# Substitutions in a minibinder against a bacterial nuclear transport factor 2 family protein

The target is a nuclear transport factor 2 family protein from Bacteria.

Target sequence: MRVARLLALAALPFLVPRQAVSQSIEELAAQVRAEETAFASTMAERDLASFLSYVSDEAVFFTGRELRGVEAIERGWRAFFAGDDAPFSWEPTDVVVLDSGTLALSSGPVLDPDGNRMGTFNSVWRLEADGRWRVVFDRGCPPCDCPE

Starting minibinder sequence: SKFARIFRQQLKLAEDLEDVESLAELLALWQRGVVKLQGSPKKEREVRELLEELGRVREAVEAAEAAQ

Structure prediction before any mutation:
């Protein structure tokens, strides 16, 4: 008399609800690119309050002088938001996220109102404790002789 | 050019507010923009006029800061 054993399909315990896992570096870079794009849109929209909402409380900007903290950044940048016409626009072309997943460099062209490239922006974004990416450093410079 | 028009418009607004910090940032921005135009023969006159304007703004900012 043969005993047949039917092995039922093993239920895989990996169907346990997934914890939120760390996003891939590519996914994080896409997030920072989207945040930089939205940040740039605030200049086109002439919305200083929205612009400042992307800026970390401890941010340092180097557009001209060193502007340390949100109050100094507001004072230095409010004239750029005056009037109906934006003095420049920018968009990210390069975004690099550190392996830690908490710090990113965003860089790309800055265009004048006639659409000519007038420089390169560099911004450093940090994933802050509230889960938002915010700018912690911002510096523009003219293009150098080296590749961008 | 649209560049020159917007530059003068924003400088006028900042000057009316007597906002030295905004003027310093506008100076830094527009100076970068003018430097990018300097290689164009077709824009040589516009560039010269803008550089003269930037020079006057720079002197005003420096004078205001020295008076503090």
């Amino acid at each position: 008399m043969r005993v047949a054993r039917l092995l039922a399909l093993a239920a895989l315990p990996f169907l346990v609800p997934r914890q939120a896992v760390s996003q891939s570096i590519e996914e994080l870079a896409a997030q920072v690119r989207a945040e930089e794009t939205a940040f740039a849109s605030t200049m086109a929209e002439r919305d200083l309050a929205s612009f400042l909402s992307y800026v970390s409380d401890e941010a340092v900007f180097f557009t001209g002088r060193e502007l340390r903290g949100v109050e100094a950044i507001e004072r230095g940048w409010r004239a750029f938001f005056a009037g109906d016409d934006a003095p420049f626009s920018w968009e990210p072309t390069d975004v690099v996220v550190l392996d830690s997943g908490t710090l990113a460099l965003s860089s790309g062209p800055v265009l004048d109102p006639d659409g000519n490239r007038m420089g390169t922006f560099n911004s450093v974004w940090r994933l802050e404790a509230d889960g938002r990416w915010r700018v912690v450093f911002d510096r523009g410079c003219p293009p150098c002789d080296c590749p961008e | 050019s649209k560049f020159a028009r917007i530059f003068r418009q924003q400088l006028k607004l900042a000057e009316d507010l007597e906002d030295v910090e905004s003027l310093a940032e506008l100076l830094a921005l527009w100076q970068r923009g003018v430097v990018k135009l300097q290689g164009s023969p077709k824009k040589e006159r516009e560039v010269r006029e803008l550089l003269e304007e930037l020079g006057r703004v720079r002197e005003a900012v420096e004078a205001a800061e020295a008076a503090q």

All structures and effects are computed rather than measured, with each outcome drawn from a comparison of predicted interfaces.

## The N-terminal end of helix 1

Step 1 makes the substitution K2F in the binder, where K2 rests against target P113. The predicted change in binding is a large decrease from the starting design, which remains the baseline. The variant has no reliable placement on the target. A rigid aromatic ring may suit this site less well than a flexible, charged chain.

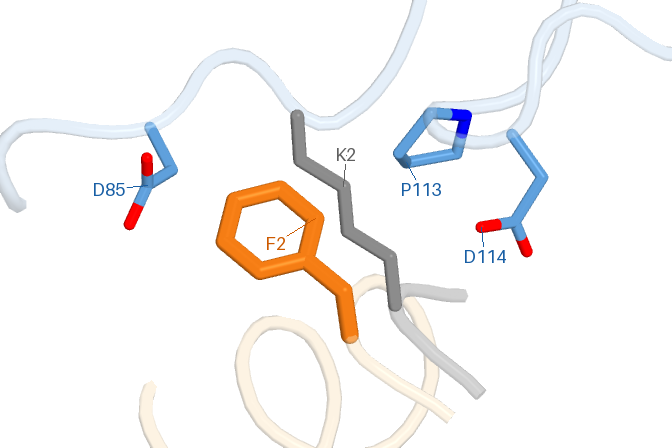
K2F overlaid on the baseline pose, with the old side chain gray, the new one orange and target D85, P113 and D114 blue. Only one of the repeated predictions is pictured each time, with dashes for its possible hydrogen bonds; the text goes by what most predictions agree on, which may be fewer bonds.

Step 2 tests S1K, just ahead of helix 1, where the serine only grazes target D114. Following S1K, the binder is predicted to bind more weakly, and the substitution is dropped. Its position becomes uncertain, and the faint original contact does not explain why.

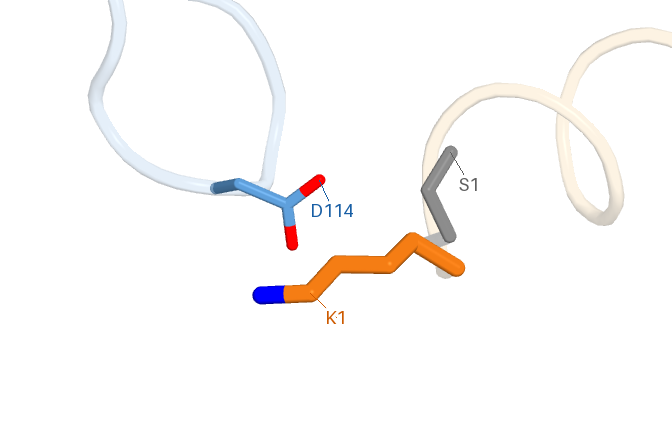
S1K beside target D114.

Step 3 combines I6L and A28S. Binder I6 lies against target D85, P87 and P113, while A28 in helix 2 brushes target T63 and G64. Think of the pair as a predicted downgrade, and neither is kept. No dependable complex emerges, so the altered branching at position 6 cannot be separated from the added hydroxyl at 28.

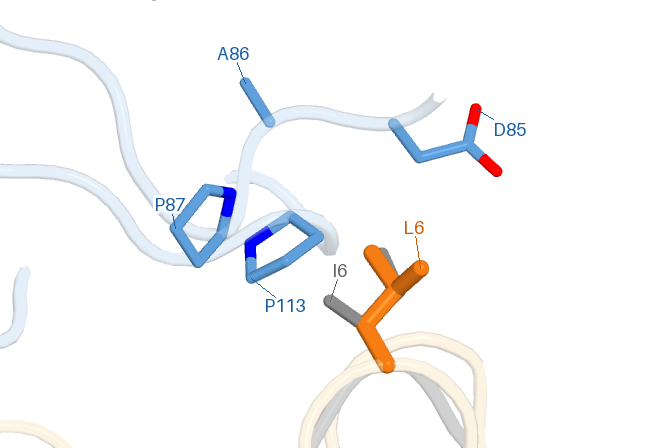
I6L with target D85, A86, P87 and P113.

Step 4 introduces R5Q at a binder arginine that forms a salt bridge with target D85. Against the baseline, R5Q likely loses on predicted binding and is set aside. Its contacts cannot be assigned, but losing the charge that complements D85 is a plausible cause.

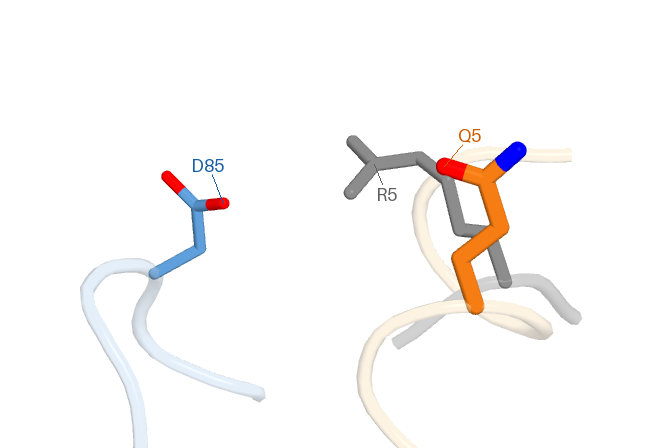
R5Q beside target D85.

## The central contacts of helices 1 and 2

Step 5 tests Q10M. Binder Q10 hydrogen-bonds to the backbone of target A79, F80 and A82 and leans on F80 and P87. The computed change in binding is a large increase, and this design becomes the baseline.

M10 gives up the hydrogen bonds but stays against F80 and P87, and the binder shifts. Binder K2 now reaches target D114, D16 forms a salt bridge with target R78, and E18 meets target R75. Binder D19 loses its bridge to R78, while E21 and S22 lose their contacts with R75. A flexible nonpolar chain probably suits the F80 and P87 surface better than an amide, although the repositioning may also contribute.

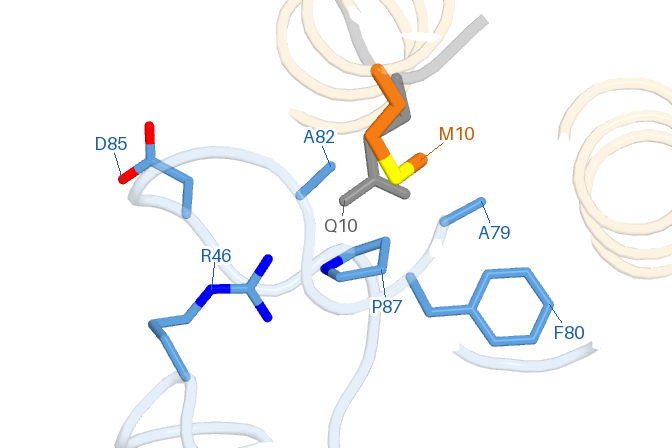
Q10M with target R46, A79, F80, A82, D85 and P87.

Step 6 combines I6A and L29F. In the shifted pose, binder I6 touches target D85, A86, P87 and P113, and L29 touches target M118 and P142. Following these substitutions, modelled binding is stronger, and both join Q10M in the baseline.

A6 retains D85 and P87, while F29 spreads across target V110, M118, G140, C141 and P142. Binder F3 also gains P87, and Q9 gains hydrogen bonds to target D85 and the backbone of D84. The ring may cover its largely nonpolar patch more fully, and alanine may let helix 1 settle closer, but neither effect is isolated.

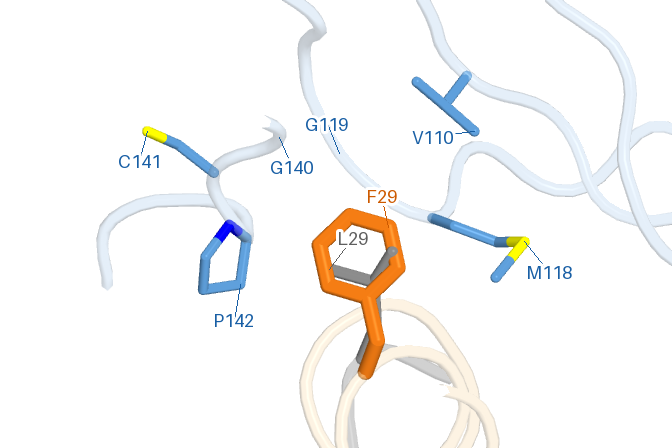
L29F with target V110, M118, G119, G140, C141 and P142.

## Helix 2 and its flanking contacts

Step 7 pairs F29I with R32Y. Binder F29 covers the patch just described, and R32 lies along target P142. The pair amounts to a large predicted downgrade and is discarded. The binder finds no well-defined position. Reduced coverage at 29, the loss of a flexible cation at 32, or both could be responsible.

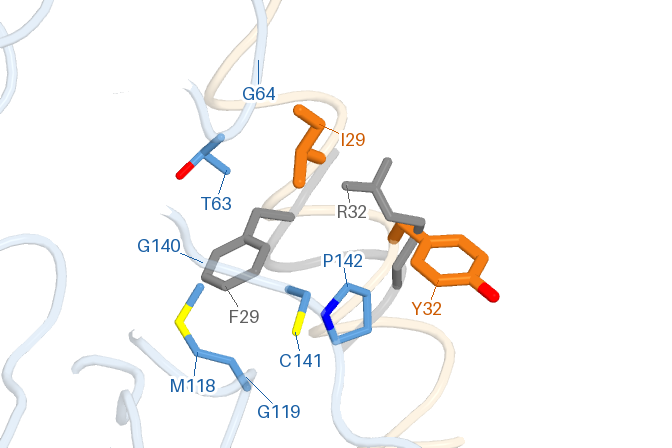
F29I and R32Y with target T63, G64, M118 and G140 to P142.

Step 8 combines K2Y and W30N. Binder K2 contacts target P113 and D114, with its backbone hydrogen-bonded to D114, while W30 touches target D112 and M118 and hydrogen-bonds to D112. Against the baseline, the pair likely loses heavily on computed binding and is not retained. No trustworthy pose results. An aromatic residue at position 2 echoes step 1, and asparagine lacks tryptophan's broad surface, so either may contribute.

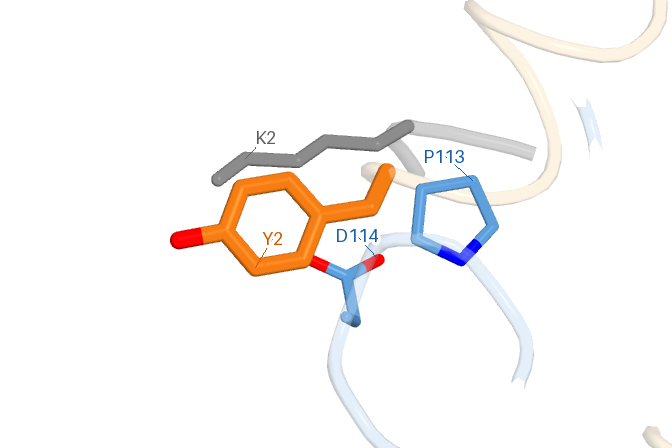
K2Y overlaid on the baseline pose, with target P113 and D114.

Step 9 tests E21L, where the binder glutamate lies against target R65 and forms a salt bridge with it. The predicted change in binding is essentially none, and the baseline keeps E21. L21 still touches R65 without the bridge, and binder E25 loses its hydrogen bond and packing with target T63. Nonpolar contact along the arginine may compensate, or the bridge may be dispensable because binder E18 and E25 also pair with R65 in the baseline.

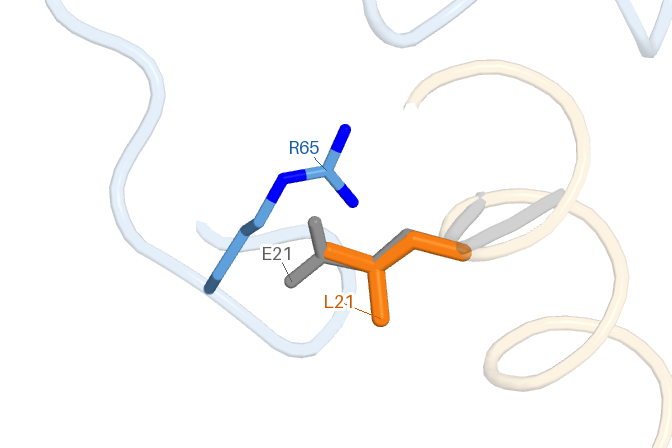
E21L beside target R65.

Step 10 makes R32I alone, replacing the binder arginine that rests on target P142. Following R32I, expected binding is far weaker, so R32 stays. The variant cannot be placed with confidence, an effect that this modest contact does not readily explain. Arginine's reach, charge or greater helix preference may matter, and its loss could also account for step 7.

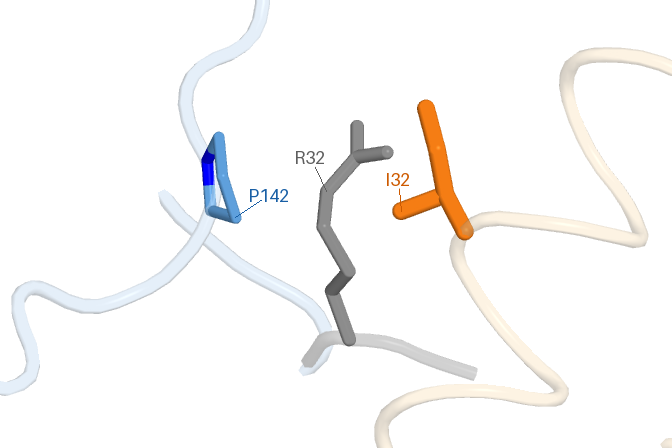
R32I overlaid on the baseline pose, with target P142.

Step 11 combines Q9R and L26H. Binder Q9 hydrogen-bonds to target D85 and the backbone of D84 and D85, while L26 sits against target F80, P87 and F88. Think of this pair as a steep downgrade in predicted binding, and the baseline stands. The docking is unresolved. Histidine may be too polar for this hydrophobic cluster, or arginine may fail to reproduce the amide's hydrogen bonds.

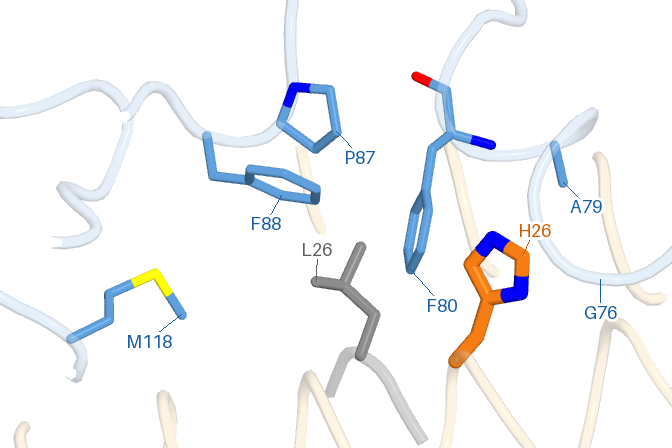
L26H with target G76, A79, F80, P87, F88 and M118.

Step 12 pairs F29P with V47L. Binder F29 spans target V110, M118 and G140 to P142, whereas V47 in helix 3 has no consistent target contact. Against the baseline, the pair likely loses by a wide margin on modelled binding and is dropped. The binder adopts a different pose, with P29 touching only M118 and L47 still lacking a stable contact. Proline is the likelier cause because it removes the ring and tends to disrupt helices, though V47L is not tested separately.

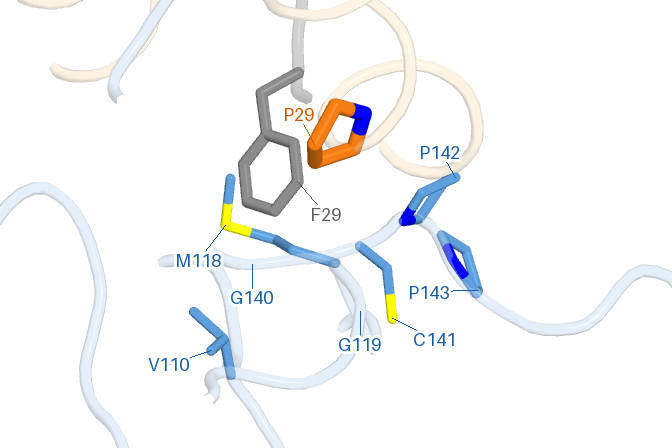
F29P with target V110, M118, G119 and G140 to P143.

## Helix 1 and the acidic start of helix 2

Step 13 combines M10F and E18W. Binder M10 nestles against target A79, F80, A82 and P87, while E18 lies along target R75 and forms salt bridges with R65 and R75. The predicted change in binding is a large decrease, and both are discarded. No reliable arrangement is found. Phenylalanine may be too rigid for the methionine site, and tryptophan replaces a complementary charge with bulk.

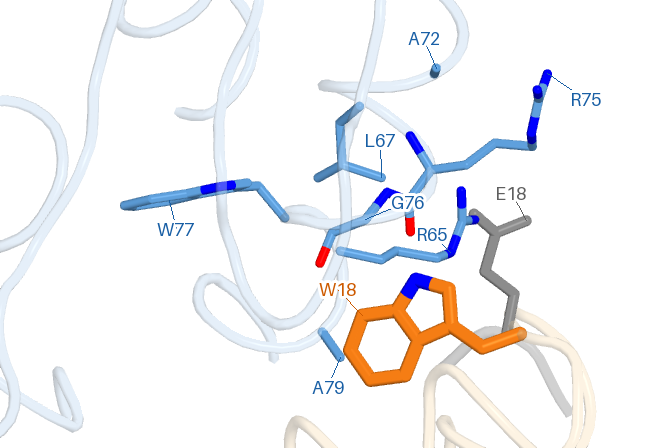
E18W with target R65, L67, A72, R75, G76, W77 and A79.

Step 14 tests Q9K with D19E. Binder Q9 supplies the hydrogen bonds to target D84 and D85, and D19 touches target A79 and forms salt bridges with R75 and R78. Following these substitutions, the binder is predicted to bind far more weakly, and neither is kept. Its placement is uncertain. As in step 11, a cation at position 9 accompanies a loss despite the acidic neighbors, but the longer acid at 19 could also misalign its bridges.

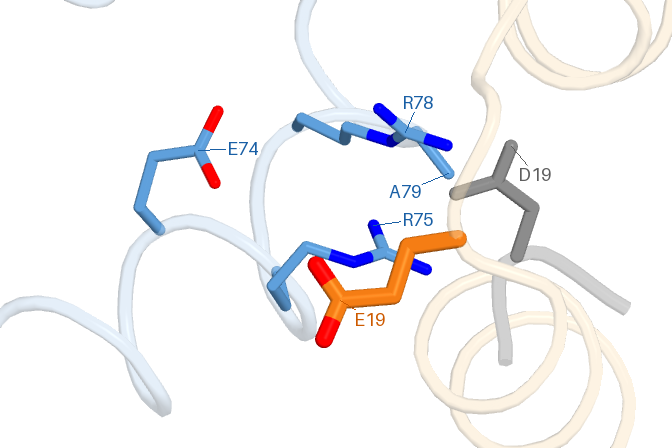
D19E overlaid on the baseline pose, with target E74, R75, R78 and A79.

Step 15 combines K2V and G33I. Binder K2 contacts target P113 and D114, while G33 only skims target R117, M118 and P143. The pair counts as a major predicted downgrade and is set aside. The complex is poorly defined. Every replacement tried at position 2 removes a positive charge near D114, which may matter, but isoleucine could also crowd the space that glycine leaves.

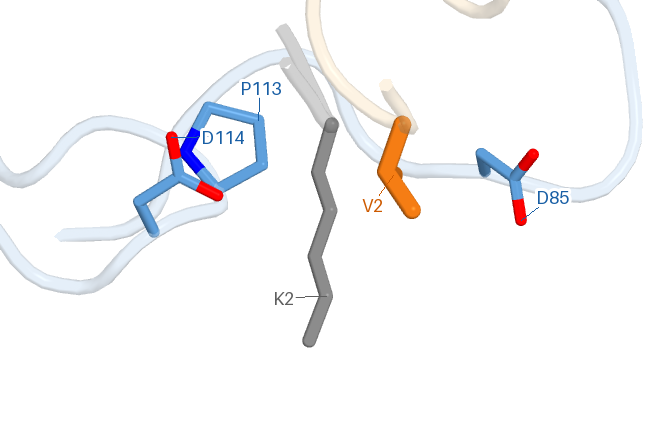
K2V with target D85, P113 and D114.

Step 16 pairs A6L with E18Q. Binder A6 sits against target D85 and P87, and E18 bridges target R65 and R75. Against the baseline, the pair likely loses substantially on computed binding and is not retained. The new contacts cannot be established. Leucine may fit poorly at position 6, as is also possible in step 3, while glutamine removes the charge needed for the salt bridges.

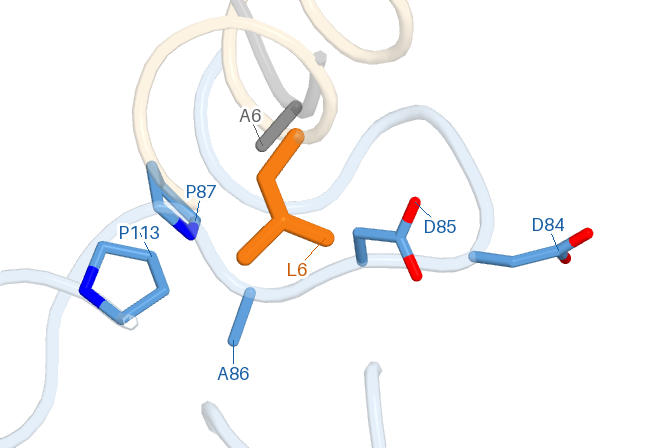
A6L overlaid on the baseline pose, with target D84 to P87 and P113.

## The resulting interface

The best design comes from step 6 and carries I6A, Q10M and L29F. Its interface is confidently modelled, and its predicted binding is far better than that of the starting design.

Final minibinder sequence: SKFARAFRQMLKLAEDLEDVESLAELLAFWQRGVVKLQGSPKKEREVRELLEELGRVREAVEAAEAAQ

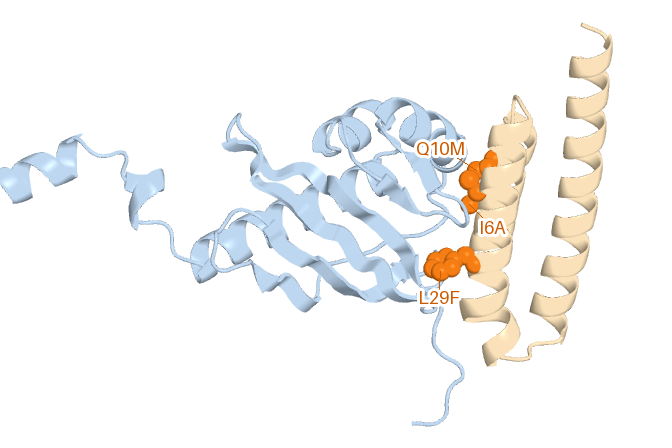
The final complex, with the target pale blue, the binder pale orange and side chains that differ from the start as orange spheres.

The predictions favor a nonpolar center, with binder M10 and L26 against target F80 and P87, and aromatic F29 and W30 around target M118. Methionine at position 10 is the only gain isolated to one substitution. Phenylalanine at 29 and a small residue at 6 are supported jointly.

Around this center, the predictions favor complementary polar groups: binder K2 near target D114, R5 paired with target D85, and the Q9 amide at target D84 and D85. Acidic binder residues, including E18 and D19, face target R65, R75 and R78, while position 21 tolerates leucine. Binder R32 is worth preserving beside target P142.

Single substitutions argue against lysine at binder position 1, phenylalanine at 2, glutamine at 5 and isoleucine at 32. Paired substitutions suggest, less firmly, avoiding leucine at 6, cations at 9, an aromatic ring at 10, neutral residues at 18, a longer acid at 19, polar residues at 26 or 30, proline at 29 and bulk at 33.